Student: The target is a CopG family ribbon-helix-helix protein from Actinomycetota, with this sequence: MATTRSRRGDRPPSQRRDVGLTVPRWVKAELLDAAAALDRSAGEWVLAAAEEYGRALHDALAEVEVRRRPRVDDATFTALELTPDERDALDDQAVACGLNRSAFVTSVSRLALGEELDAVVAPLVEPG

The starting minibinder is: SNWEEVAELAKEFRKKVRGVKSIKDLSAEGKKLMAKIMKMAKIDEETFLDFLRKEYGFKEDEDKGKSNKEILREVKEEVKNQ

This is the structural model for those sequences.
């Protein structure tokens, strides 16, 4: 039985939209489980991961040559529900790390899932 | 760490790309921001061009004329000589 209420049909000033990216399938599965464990959406979980680990990721990458991002083995599409402001902030953080959206999200998610910084950084600096 | 500074520059750059679909159409201020971001974040050209295309909606290379990579290099040199 759905006990929904009428809402005032107002739309918020910033609506959440699906923001697309690709991540390894295992990363998607683990981040969804982690988000659900905290009663968060995947988008909320990823934003928190970026806030917590983005600086460390940036600092590690600033000391190495950054190449085209790693190919994403066993990659799958993932949609995050984010406001335009949240999407833009995430993309600004990715650019600041020298990464596209997918590589940035994958990396901070792996850090938030407990992987070591060196292991997360290694695929981002493939030899040319 | 300059992460917060570069992220703020990226935010300002996003404002300069509003309605822009090609590097050659960036304002002088947009070109300067782009060059500074790429230098400070150490973004390689291919990663940055990919970001412009996928996230900012920039056009692909045209069959005739200079490639976006060539245009990007010219803009970086132009800003360097200021």
């Amino acid at each position: 039985m759905a006990t929904t209420r009428s809402r005032r049909g107002d739309r918020p000033p910033s609506q959440r939209r699906d923001v697309g990216l690709t991540v390894p399938r295992w990363v998607k599965a683990e981040l969804l489980d982690a988000a659900a464990a905290l009663d968060r959406s995947a988008g909320e979980w990823v934003l928190a991961a970026a806030e917590e680990y983005g600086r460390a990721l940036h600092d590690a990458l600033a000391e190495v040559e950054v190449r085209r991002r790693p190919r994403v083995d066993d990659a799958t599409f993932t949609a995050l529900e984010l406001t335009p402001d949240e999407r833009d902030a995430l993309d600004d953080q990715a650019v600041a790390c020298g990464l596209n959206r997918s590589a940035f999200v994958t990396s901070v998610s792996r850090l938030a899932l407990g992987e070591e910084l060196d292991a997360v950084v290694a695929p981002l600096v493939e030899p040319g | 760490s300059n992460w917060e500074e570069v992220a703020e520059l990226a935010k300002e750059f996003r404002k300069k790309v509003r309605g822009v679909k090609s590097i050659k159409d960036l304002s002088a201020e947009g070109k300067k921001l782009m060059a500074k971001i790429m230098k400070m974040a150490k973004i390689d050209e291919e990663t940055f061009l990919d970001f412009l295309r996928k996230e900012y909606g920039f056009k692909e290379d045209e069959d005739k004329g200079k490639s976006n990579k060539e245009i990007l290099r010219e803009v970086k040199e132009e800003v360097k000589n200021q």

Tutor: All the structures and outcomes here are computed predictions rather than measurements, so real binding may differ.

Student: Is the binder variant with W3M and V6I affinity-enhancing, affinity-reducing or affinity-neutral?

Tutor: Affinity-reducing, by prediction. In the binder's first helix, W3 lies against the target's G54, R55, H58, Q93 and A96. The slimmer methionine keeps these except A96, which I6 touches just as V6 does. Binder K42 also stops nestling against target A62. Thinner packing may explain the loss, and the starting design remains our reference, the best so far.

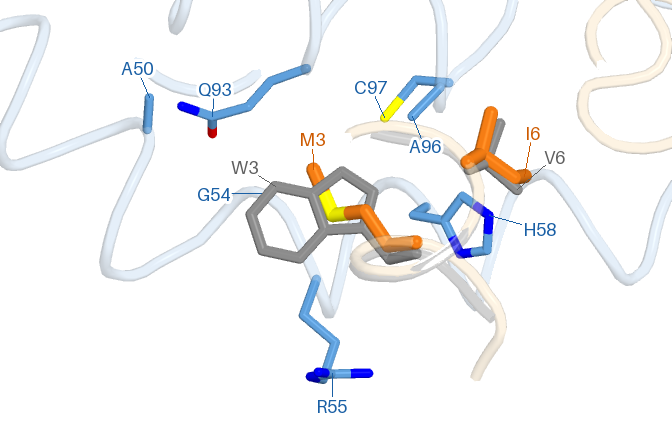
W3M and V6I near target R55, H58, Q93 and A96, with old side chains gray, new ones orange and target residues blue. In every panel, a dashed line is a polar contact in that particular model; the description keeps to bonds found in a majority of the models.

Student: Do A41M, K42L and F51E favour binding or disfavour it?

Tutor: They strongly disfavour it in the model, which finds no reliable placement. In the reference, A41 in the second helix meets target A96, loop residue K42 hydrogen-bonds to the target's A62 backbone, and F51 in the third helix covers target D91, V95 and N100. Putting a carboxylate beside D91 could be costly, though no mutation is isolated.

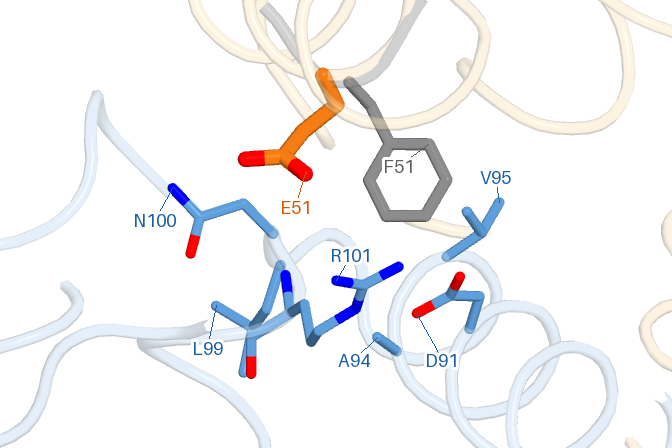
F51E laid onto the reference pose, near target D91, V95 and N100.

Student: Say what E4R and R14H do to the interaction.

Tutor: They are predicted to loosen it greatly, leaving the binding mode uncertain. Both replace first-helix residues that form salt bridges: E4 with target R55, and R14 with target D88 and D92. Arginine would face a like charge, while histidine is shorter and mostly neutral, so lost charge pairing is a plausible cause.

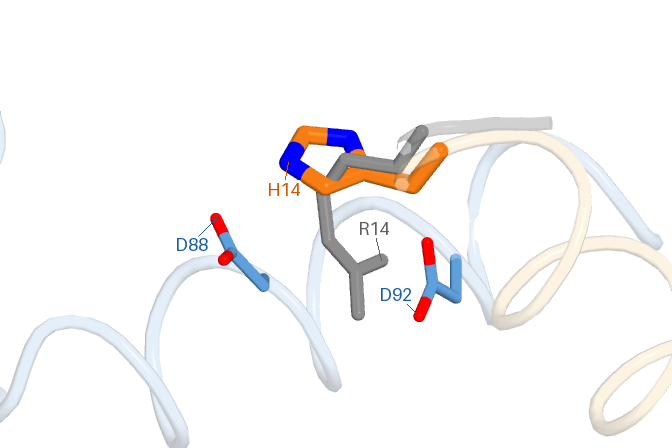
R14H with target D88 and D92.

Student: How would you categorise W3R with T47S?

Tutor: As sharply affinity-reducing in the prediction, with no dependable pose. W3R exchanges a broad aromatic contact for a positive charge near target R55, which may repel it. T47, in the third helix, only grazes the target's loops in the reference, but its mutation could contribute too.

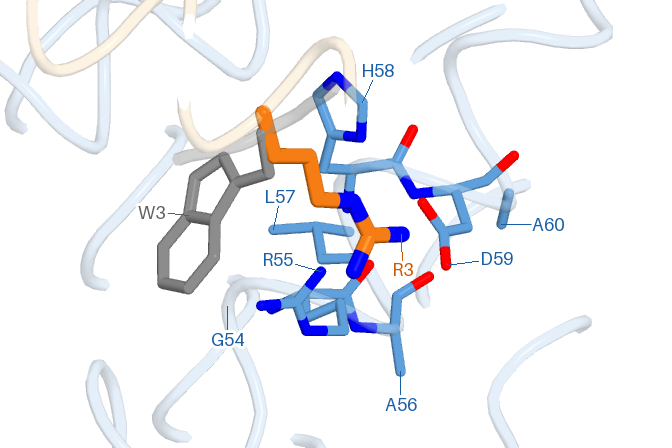
W3R laid onto the reference pose, near target G54, R55 and H58.

Student: Does W3M with A10N favour binding?

Tutor: It favours predicted binding, and this variant becomes the reference. In the first helix, A10 rests against target D92 and V95; asparagine keeps the V95 contact and hydrogen-bonds to D92. Binder A7 also reaches D92, although S1 loses its bond to target D59. M3 again gives up target A96. Since W3M fares worse alongside V6I, N10 seems the likelier source of the gain.

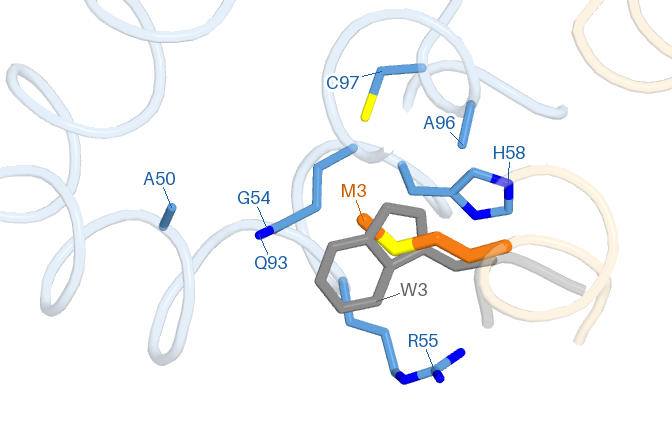
W3M among target G54, R55, H58, Q93 and A96.

Student: What do N10A and K42L do to the interaction?

Tutor: They loosen it severely in the model, and no trustworthy placement emerges. N10A removes the new bond to target D92. K42, in the binder's loop, bonds to the target's A62 backbone and, through its own backbone, to target R67. Leucine's side chain cannot hydrogen-bond, so the variant may be losing polar anchors at both sites.

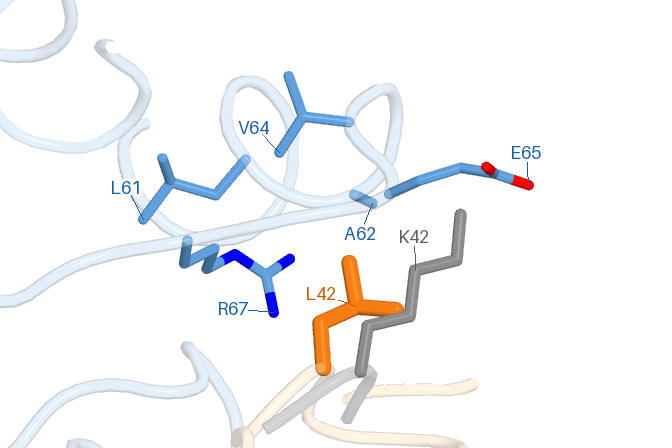
K42L laid onto the reference pose, near target A62, V64 and R67.

Student: Which category fits E4Y with K54L?

Tutor: Affinity-reducing, by a large computed margin. E4's salt bridge to target R55 gives way to a glancing tyrosine contact. In the third helix, K54L removes a positive charge near target R69, but leucine finds no lasting partner. Binder A7 also leaves target D92. Any relief from repulsion appears too small to cover these losses.

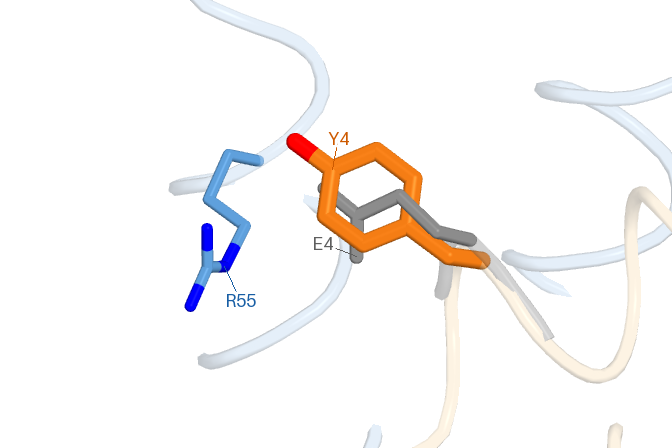
E4Y with target R55.

Student: Do A7G and K11E favour binding or disfavour it?

Tutor: They are expected to disfavour it, and the binder sits differently. In the reference's first helix, A7 contacts target D92 and K11 just brushes it. Afterwards, G7 skims target A75 and T76, and E11 skims V72, D74 and A75. Glycine may weaken the helix, and glutamate may be unwelcome near acidic D92.

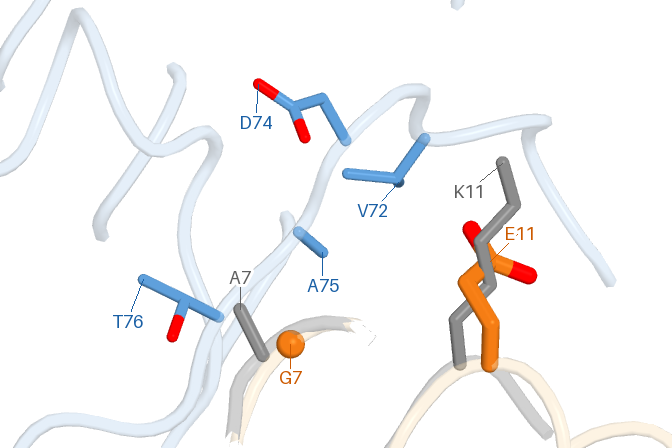
A7G and K11E near target V72, D74, A75 and T76, with the reference binder laid onto the variant's pose.

Student: Say what R14P and I43L do to the interaction.

Tutor: They loosen it greatly, by prediction, and the pose changes. R14's salt bridges to target D88 and D92 vanish, and loop residue 43 moves from target G98 to faint contact with G20 and A79. Proline both removes the charge and tends to disrupt helices, making it the likelier culprit, though I43L is not tested alone.

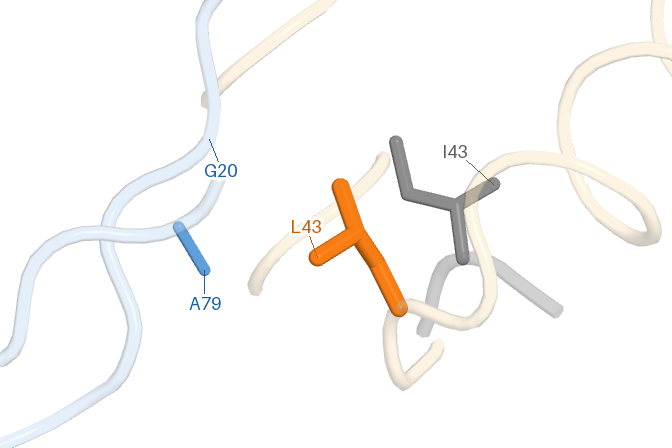
I43L near target G20 and A79, with the reference binder laid onto the variant's pose.

Student: Categorise V6I with A7I.

Tutor: Affinity-enhancing in the model, so both mutations enter the reference. These first-helix positions keep their partners, target A96 for residue 6 and D92 for residue 7. Hydrogen bonds appear elsewhere, from binder S1 to target D59, and from binder R14 and K42 to the backbones of target D88 and V64, respectively. The larger hydrophobic side chains may seat the helix more snugly.

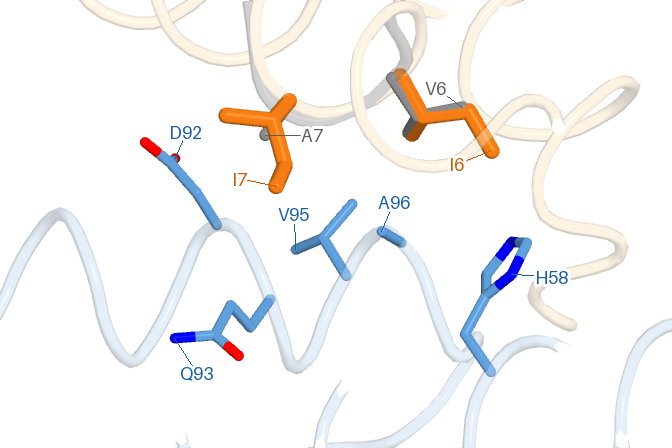
V6I and A7I near target D92, Q93, V95 and A96.

Student: Is binding favoured or disfavoured by I6E, K42F and F51H?

Tutor: Heavily disfavoured, according to the prediction, which cannot settle on a complex. I6E puts a charge where isoleucine meets target A96. K42F replaces the lysine bonding to the target's A62 and V64 backbones, and F51H offers a smaller, more polar ring to the patch around target V95. Any of these could hurt.

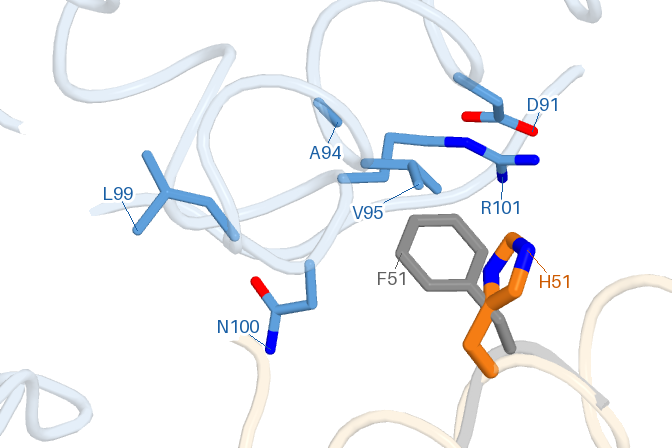
F51H laid onto the reference pose, near target D91, V95 and N100.

Student: What happens to the interaction with N10A, G30N and E55K?

Tutor: It loosens in the model. Alanine at 10 touches target D92 but cannot supply the side-chain hydrogen bond, and residue 30, in the second helix, has no stable contact either way. In the third helix, E55K trades a salt bridge with target R101 for bridges with D88 and D91, while approaching positive R87. Those apparently fail to offset the losses, which include binder R14's bond to the D88 backbone.

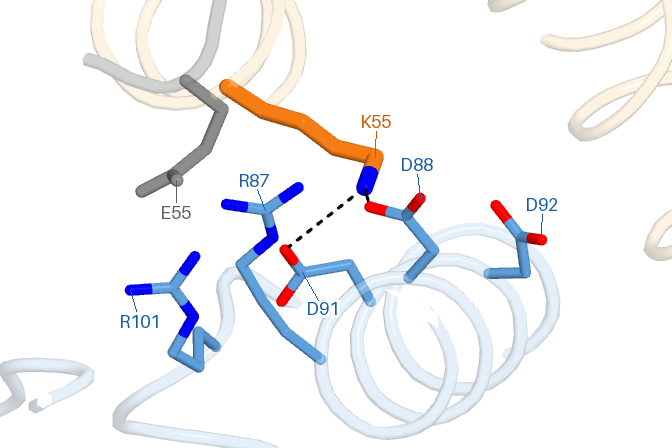
E55K among target R87, D88, D91 and R101.

Student: Where do E4Y and E55M fall among the affinity categories?

Tutor: They are predicted to be affinity-reducing. Tyrosine lies against target R55 without the salt bridge. Methionine contacts target D91 and V95 but gives up the bridge to R101. Binder I43 and F51 gain contacts, while T47 slips off target L99 and N100. Here, packing seems a poor exchange for charge pairing.

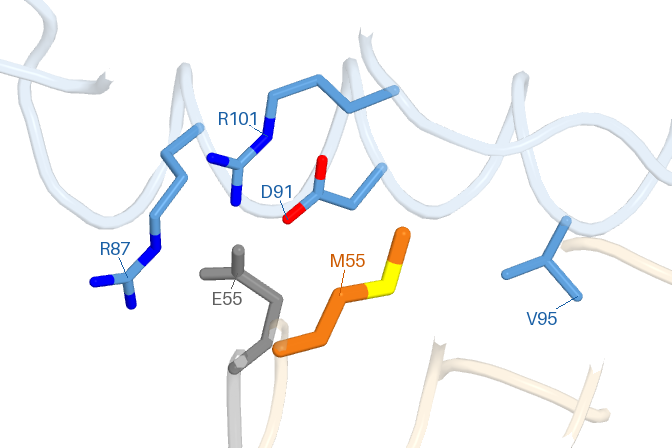
E55M near target D91, V95 and R101.

Student: Do R14S, A41F and E55S favour binding?

Tutor: They strongly disfavour computed binding, and no convincing pose remains. The serines cannot reproduce R14's salt bridges to target D88 and D92, or E55's to target R101. Phenylalanine may also crowd the spot where little A41 fits against target A96. The separate effects cannot be untangled.

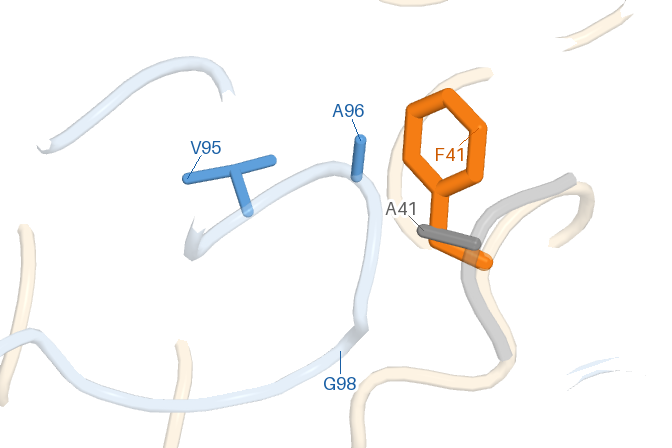
A41F laid onto the reference pose, near target V95, A96 and G98.

Student: Say what E46D, K54E and E55S do to the interaction.

Tutor: They tighten the modelled interaction, and this variant becomes the reference. All lie in the third helix, where neither E46 nor K54 has a steady partner. D46 now meets target R69, while E54 hydrogen-bonds to target N100 and S102 and to the backbone of R101 and S102. Backbone amides suit a carboxylate well. S55 loses the bridge to R101 but replaces a like-charge encounter with target D91 by a hydrogen bond. A few contacts shift elsewhere, and the credit belongs to the set.

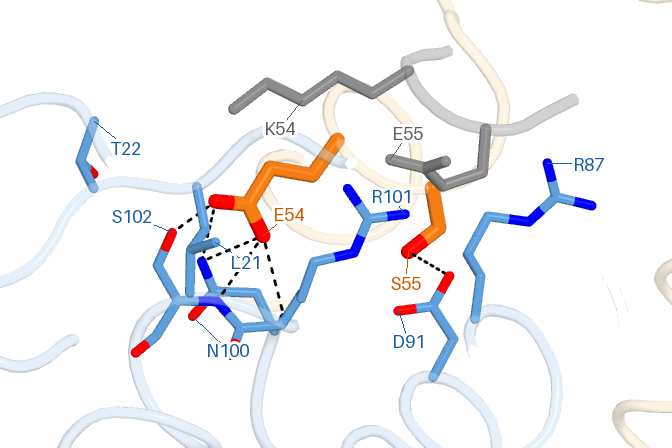
K54E and E55S with target D91, N100, R101 and S102.

Student: How do you categorise K11N with E54R?

Tutor: Affinity-reducing, the model suggests. Residue 11 only grazes target D92 either way. R54 abandons glutamate's bonds around target N100 and S102, reaches the backbone of G20 instead, and brings its positive charge near R101. That lost network is the likeliest explanation.

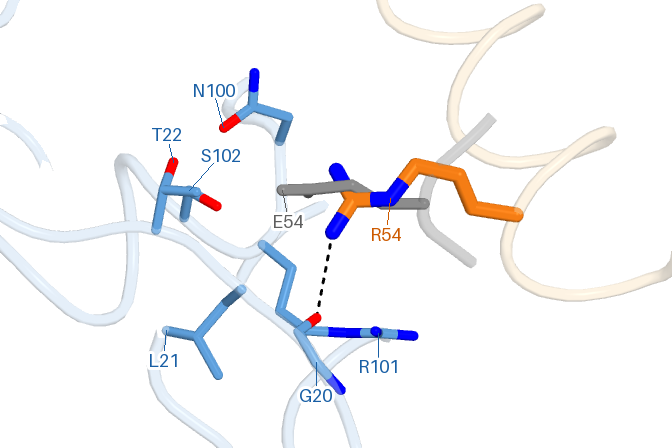
E54R near target G20, N100, R101 and S102.

Student: Do A41M and E54Q favour binding or disfavour it?

Tutor: They disfavour it markedly in the prediction. Yet Q54 retains bonds to target R101 and S102, while losing N100, and M41 keeps its backbone bond to target R67 and adds contact with V95. Nearby, binder K42 loses target A62 and R67, and binder I43 loses target L99. Methionine may displace the binder's loop, or the charge at 54 may matter; the contacts only partly explain so large a drop.

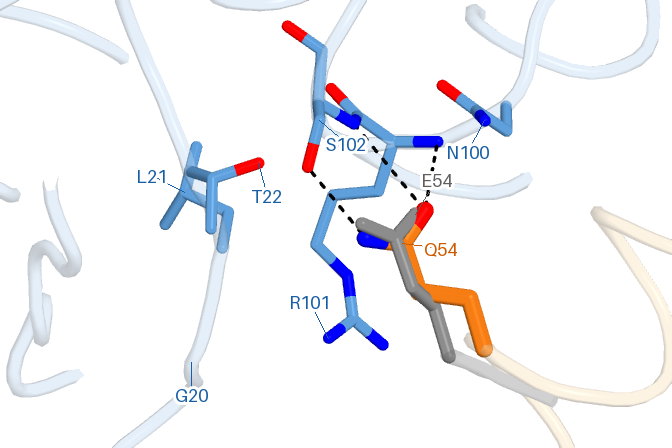
E54Q with target N100, R101 and S102.

Student: What do S1D and I7V do to the interaction?

Tutor: Nothing notable; the predicted interaction holds, and the reference stays. At the binder's tip, S1 makes only faint contact. Aspartate gains a salt bridge to target R55 but sits near acidic D59, and those effects may cancel. Valine at 7 preserves the contact with target D92.

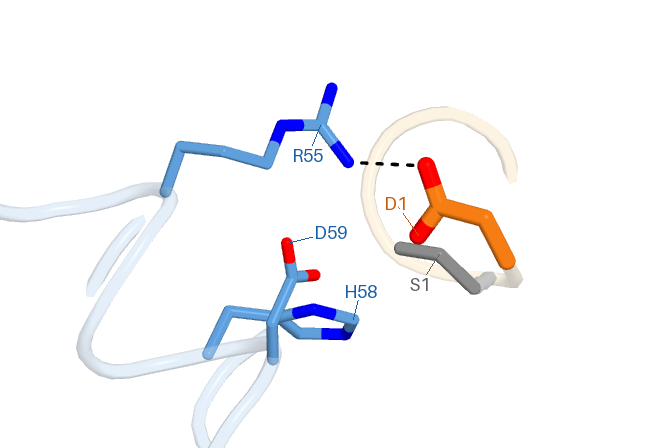
S1D near target R55, H58 and D59.

Student: Categorise R14N with F48E.

Tutor: Affinity-reducing, as computed. Short, neutral N14 loses arginine's salt bridges to target D88 and D92 and scarcely reaches D92. In the third helix, F48 brushes target V95, whereas E48 has no persistent contact. Binder K42, I43 and D46 also lose contacts. The missing bridges probably matter, though F48E may disturb the binder's own packing.

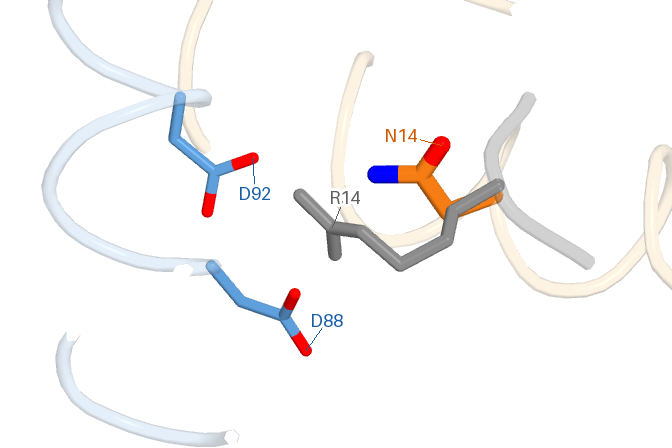
R14N with target D88 and D92.

Student: Which design is best overall?

Tutor: The one carrying W3M, V6I, A7I, A10N, E46D, K54E and E55S. It is predicted to bind far better than the start, with a confidently modelled interface. Its sequence is: SNMEEIIELNKEFRKKVRGVKSIKDLSAEGKKLMAKIMKMAKIDEDTFLDFLRESYGFKEDEDKGKSNKEILREVKEEVKNQ

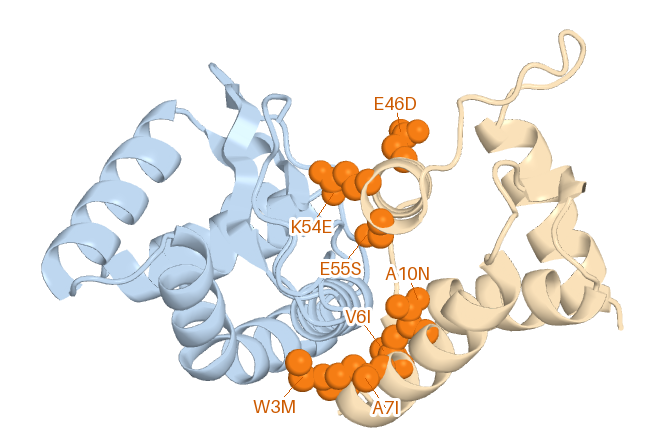
The whole final complex, with the target pale blue, the binder pale orange and side chains that differ from the start as orange spheres.

Student: What does this target want from a binder?

Tutor: Along the first helix, the predictions favour hydrophobic residues at 3, 6 and 7, against the target surface around H58, D92, Q93 and A96. Polar partners accompany them: E4 for target R55, N10 for target D92, and R14 for target D88 and D92.

Further along, they favour a small residue at 41 and lysine at 42, near target A62 and R67. The third helix does best with aromatic F51 over target V95, acidic D46 and D50 by target R69, a carboxylate at 54 for the target's N100 to S102 stretch, and a small hydrogen-bonding residue at 55 beside target D91.

They argue against replacing E4, R14 or K42, adding bulk at 41, putting polar residues at 6 or 51, and placing positive charge at 3 or 54. Because the mutations come in groups, each single-position preference remains an inference.